# Fitting a nanobody to an acidic cupin surface

Acidic side chains are costly to bury without a partner, and this site mixes them with small nonpolar residues and exposed backbone. It belongs to an (S)-ureidoglycine aminohydrolase cupin domain-containing protein from Actinomycetes. All structures and changes in binding described here are predictions, not measurements.

Target: MSTESAVPRVLSPDVRSHPLESDELDPSDVVAGAPATASAGLAELGGIEVGIWEITEGTVRDTEADEIFVVLSGSGTVTFEDGAVLELGPGIAVRLRAGERTVWEIRDRLRKIYVV

Starting nanobody: QVQLQESGGGLVQPGSSLRLSCAASGFTFSRAFMHWVRQAPGKGPEWVSIISGGGLVINYATSVKGRFSISRDNPSKTLYLQMNSLRPEDSAVYYCARSYSLYYSENADEIPFDYRGQGTQVTVSS

Computed backbone of the complex, before any changes:
């Protein structure tokens, strides 16, 4: 039985190369370099959005949403207000909480799956 | 500086349609959960709708479901509310508001907005 048949079974043939739409990164969030961000939503599931996000080399500050992400590719660090520093690379899964202020230092273009 | 600027309100007759706009600046719009909230004179704020950053999660208050449609255009940093089949009880000042959480409640006082705009007046009367 079809319920909402607009949701395809295959959301992306390959999330690692899925085409993304450029986000307009606010210049006040750029700490160093000329990073650029892009994203694409994949699906809604149970009131949660799943998508892809990517950022190029550079350093940005951000205020986080309530989110889980898994890194697909790239490298860098994310630093939290309490001084914690997480090394990012393929395969890490991270839980972010709404309102956390962070600094992202991207060494190699980083792509992640996000769940918000 | 974060700014949210609503527009598109006005005086209309019952059954009419209006489209509200909310222009955003000073933050990365595409990552924010955006809401419409309304407030009639002498009443507490009433949550109307939420849309996720990617536009894939959308919810409405029971009182407007089926008549109102929220949307966003991330390249232009603009949030919209299409209001159809307007009723006198829809008369209120309408605000757009930002959050970083999926949480919503029909009691807008329970939602942790970190910014809201100045509002635009919608008046539905014969």
């Amino acid at each position: 039985m079809s319920t909402e048949s607009a949701v395809p079974r295959v959301l992306s043939p390959d999330v690692r190369s899925h085409p993304l739409e450029s986000d307009e990164l606010d210049p006040s969030d750029v700490v160093a370099g000329a990073p650029a961000t892009a994203s694409a939503g994949l699906a809604e599931l149970g009131g949660i959005e799943v998508g892809i996000w990517e950022i190029t080399e550079g350093t940005v500050r951000d205020t986080e949403a309530d989110e889980i992400f898994v890194v697909l590719s790239g490298s860098g660090t994310v630093t939290f207000e309490d001084g914690a520093v997480l090394e990012l690379g393929p395969g890490i899964a991270v839980r972010l909480r709404a309102g956390e202020r962070t600094v992202w230092e991207i060494r190699d273009r980083l792509r992640k799956i996000y769940v918000v | 500086q974060v700014q949210l600027q609503e527009s598109g309100g006005g005086l209309v007759q019952p059954g009419s349609s209006l489209r509200l706009s909310c222009a955003a600046s000073g933050f990365t719009f595409s990552r924010a959960f955006m809401h419409w909230v309304r407030q009639a004179p002498g009443k507490g704020p009433e949550w109307v709708s939420i849309i996720s950053g990617g536009g894939l999660v959308i919810n409405y208050a029971t009182s407007v479901k089926g008549r109102f449609s929220i949307s966003r255009d991330n390249p232009s940093k603009t949030l919209y509310l299409q209001m159809n089949s307007l009723r006198p009880e829809d008369s209120a000042v309408y605000y757009c508001a930002r959050s970083y959480s999926l949480y919503y409640s029909e009691n807008a006082d329970e939602i942790p907005f970190d910014y809201r705009g100045q509002g635009t007046q919608v008046t539905v009367s014969s």

Numbering is sequential along each chain, with no antibody scheme. Initially, the nanobody's CDR1 meets a cluster of target acids, CDR2 gathers around target Glu49, and CDR3 hydrogen-bonds to the backbone of target Asp66. Every edit is in the nanobody, and each variant is compared with the incumbent, the best design so far.

## Arg31→Phe/Tyr100→Ile

The predicted effect of Arg31→Phe/Tyr100→Ile is negative. Arg31 in CDR1 originally forms salt bridges with target Asp62 and Glu64, while Tyr100 in CDR3 lies against target Thr63, Glu64, Ala65 and Ala98. The variant cannot be placed reliably, so its contacts offer no explanation.

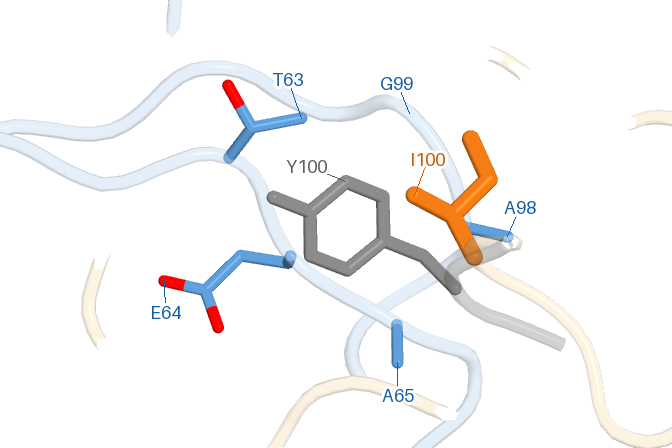
Tyr100→Ile near target Thr63, Glu64 and Ala98, with the old side chain gray, the new one orange and target residues blue. Throughout, dashed lines are the polar contacts of just the one model drawn; only those that persist from model to model count as bonds in the text.

## Gly53→Phe/Tyr100→Leu

Gly53→Phe/Tyr100→Leu has a strongly positive predicted effect and becomes the incumbent. In CDR2, Gly53 only grazes target Glu49, whereas Phe53 reaches target Ala65, Tyr114 and Val116. Leu100 gives up target Thr63 and Glu64 but keeps Ala65, Ala98 and the backbone bond to Asp66. Covering nonpolar surface and uncovering an acid could both help; this variant cannot separate them.

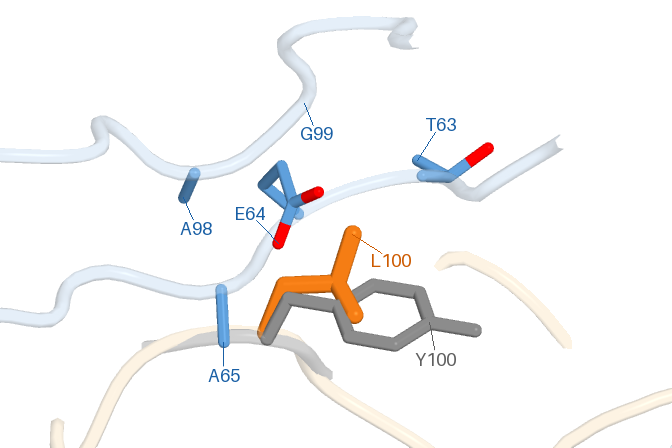
Tyr100→Leu beside target Glu64, Ala65 and Ala98.

## Leu56→Arg

For Leu56→Arg, the predicted effect is negative. Leu56 in CDR2 rests on target Gly41, Leu42, Ala43 and Glu49. Arginine adds a hydrogen bond to the Gly41 backbone but loses Leu42 and forms no salt bridge, so its charge probably goes poorly compensated.

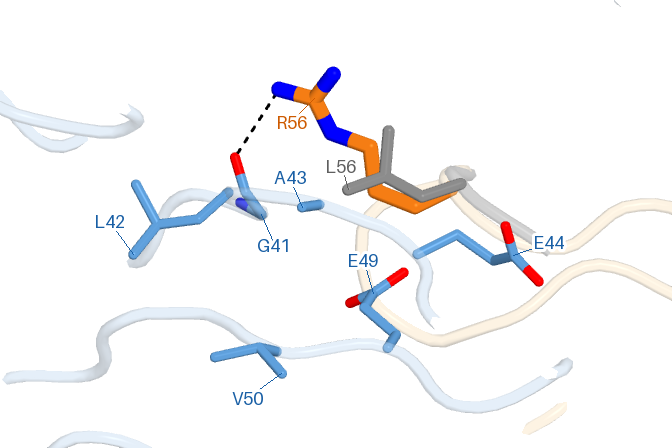
Leu56→Arg beside target Gly41, Leu42 and Glu49.

## Leu56→Phe/Leu100→Pro

Leu56→Phe/Leu100→Pro gives a strongly negative predicted effect. Phe56 retains leucine's contacts and adds target Glu44. Pro100 keeps the backbone bond to target Asp66 but loses Ala65. These modest changes hardly explain so large a drop, though proline may strain CDR3.

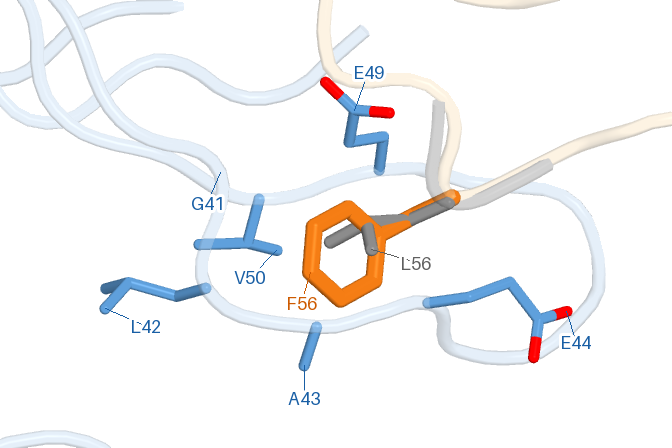
Leu56→Phe near target Ala43, Glu44 and Glu49.

## Arg31→Phe/Leu100→Pro

With Arg31→Phe/Leu100→Pro, the predicted effect is strongly negative. The incumbent's Arg31 pairs with target Asp62, Glu64 and Glu67, which phenylalanine cannot do, and proline restricts the backbone that meets target Asp66. Either could matter, but no dependable model of the complex emerges.

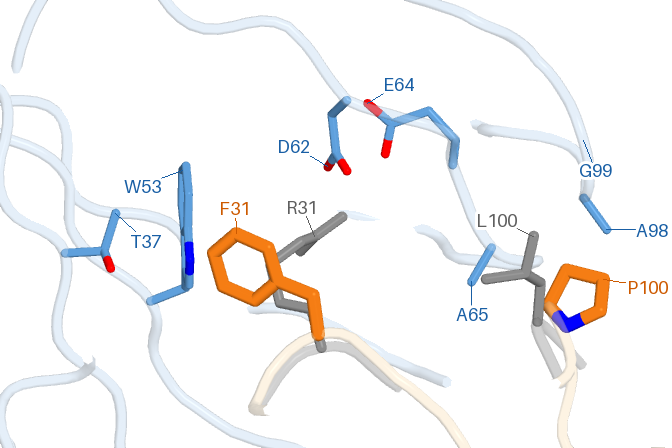
Arg31→Phe/Leu100→Pro with target Trp53, Asp62, Glu64 and Ala98.

## Gly54→Tyr

The predicted effect of Gly54→Tyr is positive, and the edit is carried forward. This CDR2 position keeps its backbone hydrogen bond to target Glu49, while tyrosine covers target Ser39, Ala40 and Gly41 and hydrogen-bonds to Ser39's side chain and backbone. Such small residues plausibly leave room for a ring. The gain comes even though nanobody Arg31 loses its salt bridges to target Asp62 and Glu64.

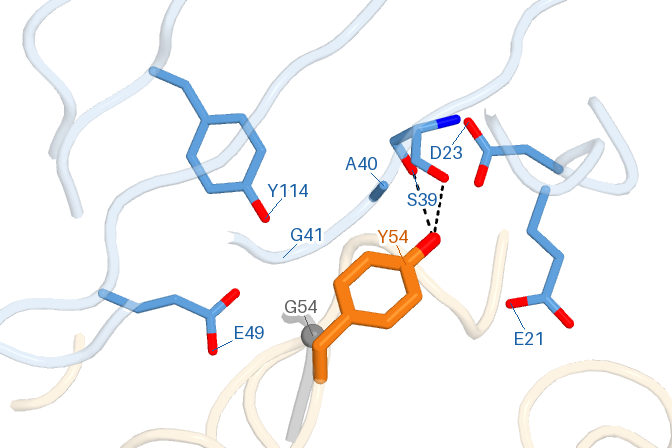
Gly54→Tyr beside target Ser39, Ala40 and Gly41.

## Ser52→Leu/Val57→Lys

Ser52→Leu/Val57→Lys, both in CDR2, has a large negative predicted effect. Leucine cannot replace Ser52's hydrogen bond to target Glu49. Val57 touches target Glu44, Gly47, Ile48 and Glu49, but lysine keeps only the first two and finds no salt bridge. Both edits appear to loosen the fit around Glu49.

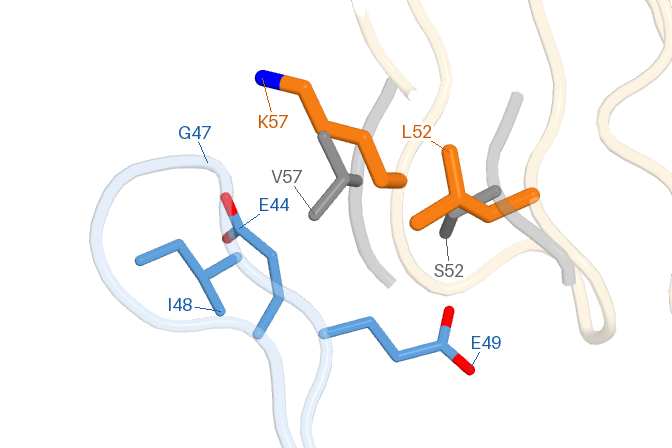
Ser52→Leu/Val57→Lys with target Glu44, Gly47, Ile48 and Glu49.

## Thr28→Ser/Leu102→Ser

Thr28→Ser/Leu102→Ser yields a positive predicted effect and becomes the incumbent. In CDR1, Thr28 contacts target Asp23 and hydrogen-bonds to the Asp26 backbone, whereas Ser28 merely brushes Asp23. In CDR3, Leu102 skims target Gly47 and Val116, and Ser102 makes no lasting contact. These losses do not explain the gain, although a new hydrogen bond from nanobody Tyr54 to target Glu21 may contribute.

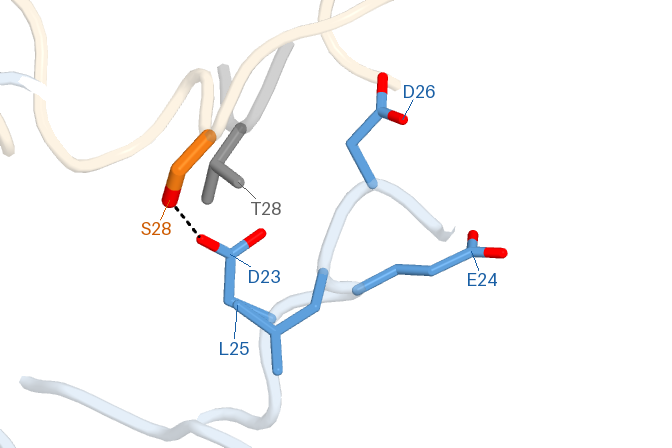
Thr28→Ser near target Asp23 and Asp26.

## Phe53→Leu/Leu56→Met

For Phe53→Leu/Leu56→Met, the predicted effect is negative. Leu53 still meets target Tyr114 and Val116 but misses Ala65, which the incumbent's ring reaches. Met56 keeps leucine's contacts and adds target Glu44. Reduced nonpolar coverage or crowding of that acid could be responsible.

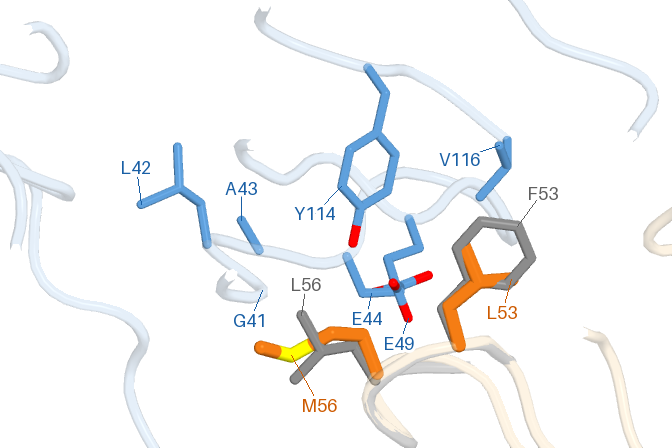
Phe53→Leu/Leu56→Met with target Glu44, Tyr114 and Val116.

## Tyr54→Asp/Leu100→Tyr

Tyr54→Asp/Leu100→Tyr has a negative predicted effect. Asp54 hydrogen-bonds to target Ser39 and Tyr114, but loses tyrosine's bonds to Glu21 and the Ser39 backbone and brings a like charge near Glu49. Tyr100 recovers its original contacts, including target Glu64. Repulsion is a plausible cause, though neither edit is isolated.

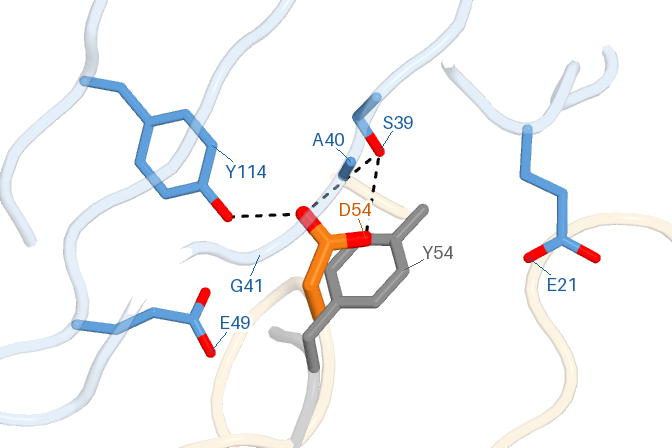
Tyr54→Asp near target Ser39, Glu49 and Tyr114.

## Leu56→Phe/Val57→Gln

The predicted effect of Leu56→Phe/Val57→Gln is negative. Phe56 again adds target Glu44. Gln57 hydrogen-bonds to the backbone of target Val116 but abandons valine's contacts with Glu44, Ile48 and Glu49, suggesting that a compact side chain suits this spot.

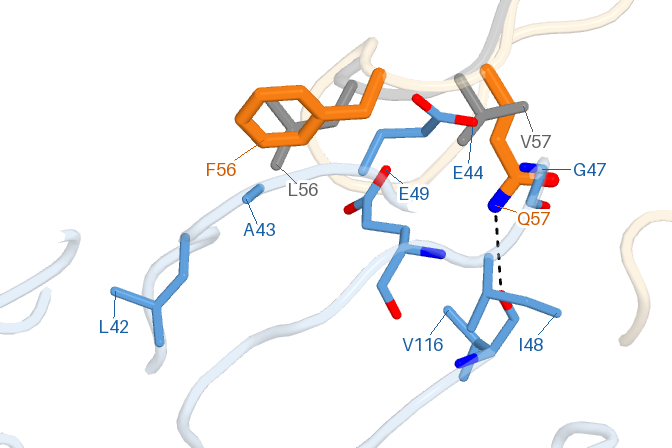
Leu56→Phe/Val57→Gln with target Glu44, Ile48 and Val116.

## Arg31→Phe

On its own, Arg31→Phe has a negative predicted effect. Arginine leans on target Trp53 and pairs with Glu67, despite the nearby positive charge of target Lys112. Phenylalanine keeps Trp53 and adds target Ser39 and Tyr114, which apparently does not repay the lost salt bridge.

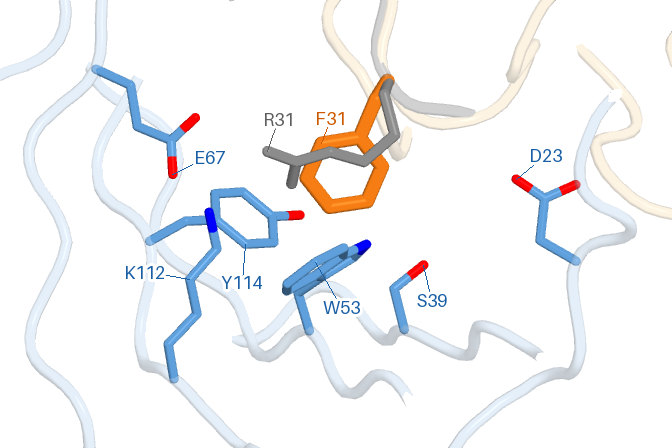
Arg31→Phe among target Trp53, Glu67, Lys112 and Tyr114.

## Arg31→Lys/Val57→Gln

With Arg31→Lys/Val57→Gln, the predicted effect is strongly negative. Lys31 stays against target Trp53 but loses the Glu67 salt bridge, and Gln57 retains only target Gly47 from valine's footprint. Conserving a charge evidently does not guarantee an ion pair, and both losses may count.

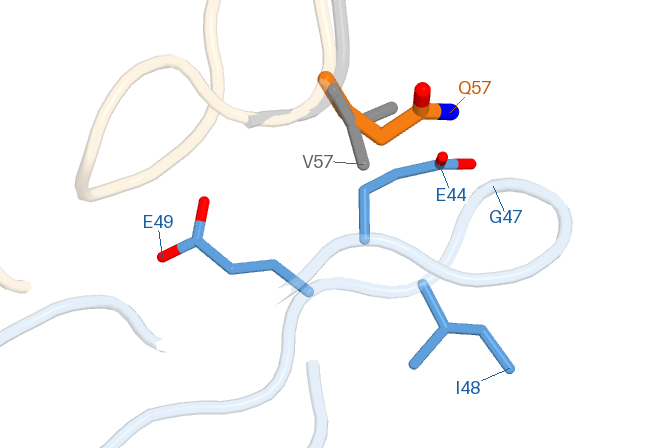
Val57→Gln beside target Glu44, Gly47, Ile48 and Glu49.

## Gly55→Lys/Leu56→Asn

Gly55→Lys/Leu56→Asn produces a large negative predicted effect. Like glycine, Lys55 in CDR2 scarcely reaches target Glu49. Asn56 keeps the backbone bond to Glu49 but exchanges target Gly41 and Leu42 for Glu44. Lost nonpolar contact may contribute, as may the loss of glycine's flexibility.

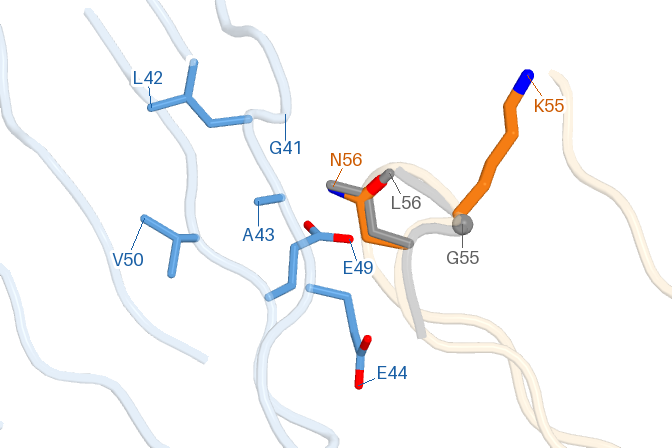
Gly55→Lys/Leu56→Asn near target Gly41, Leu42 and Glu49.

## Phe53→Thr/Leu100→Val

The predicted effect of Phe53→Thr/Leu100→Val is strongly negative. The incumbent's Phe53 spans target Ala65, Tyr114 and Val116, and its Leu100 touches target Ala98. Shorter, β-branched residues may fail to reach these surfaces, but the variant's placement is too uncertain to tell.

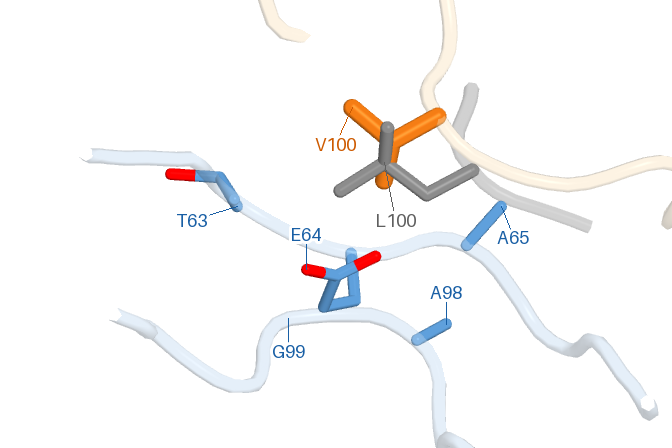
Leu100→Val near target Ala65 and Ala98.

## Arg31→Lys/Tyr54→Leu

Arg31→Lys/Tyr54→Leu has an essentially neutral predicted effect, so the incumbent stays. Lys31 keeps target Trp53 and pairs with Asp62 instead of Glu67. Leu54 lacks tyrosine's side-chain hydrogen bonds but contacts target Ser39, Ala40 and Glu49, while nanobody Ser28 gains a hydrogen bond to target Asp29. Both edits may be tolerated, or their effects may cancel.

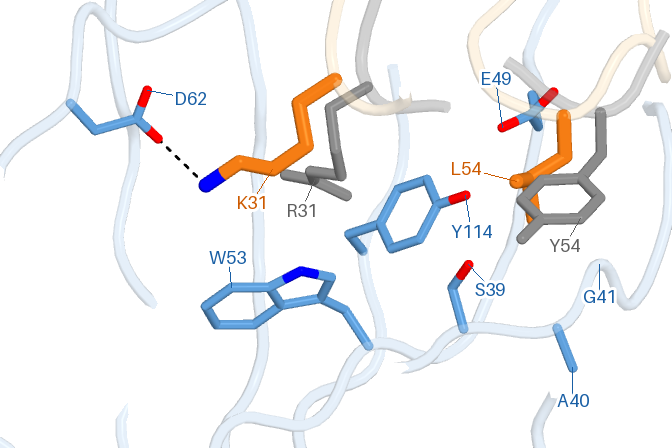
Arg31→Lys/Tyr54→Leu with target Ser39, Glu49, Trp53 and Asp62.

## What this target wants

The best design carries Thr28→Ser/Gly53→Phe/Gly54→Tyr/Tyr100→Leu/Leu102→Ser, with a strongly positive predicted effect relative to the start and a confidently modelled interface.

Final nanobody: QVQLQESGGGLVQPGSSLRLSCAASGFSFSRAFMHWVRQAPGKGPEWVSIISFYGLVINYATSVKGRFSISRDNPSKTLYLQMNSLRPEDSAVYYCARSLSSYYSENADEIPFDYRGQGTQVTVSS

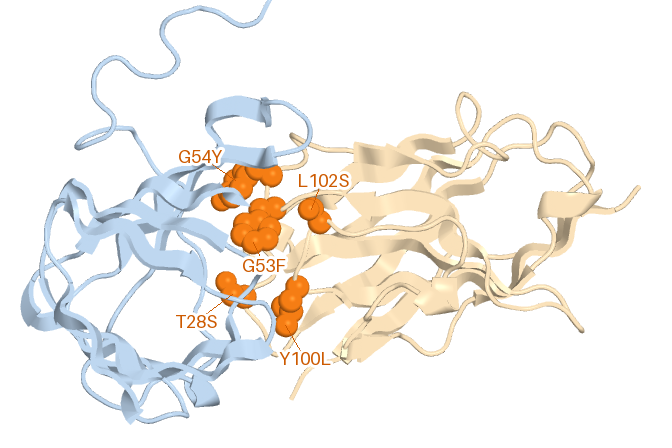
The final complex, with the target pale blue, the nanobody pale orange and side chains that differ from the start as orange spheres.

The predictions favor an interface carried by CDR2. Nanobody Phe53 covers the nonpolar patch of target Ala65, Tyr114 and Val116. Nanobody position 54 prefers a bulky, uncharged residue over target Ser39 and Ala40: tyrosine, or possibly leucine. Around target Glu49, the favored arrangement is a hydroxyl from nanobody Ser52, backbone hydrogen bonds from positions 54 and 56, and aliphatic contacts from Leu56 and Val57.

Elsewhere in the nanobody, the predictions favor a cation at 31 that reaches an acid, and leucine at 100 with its backbone bonded to target Asp66. Serines suffice at peripheral positions 28 and 102.

They disfavor phenylalanine at 31 and arginine at 56. On the less direct evidence of paired edits, they also disfavor smaller residues at 53, aspartate at 54, long polar residues at 57 and proline at 100. Despite the target's acidity, no variant adding positive charge to CDR2 improves predicted binding.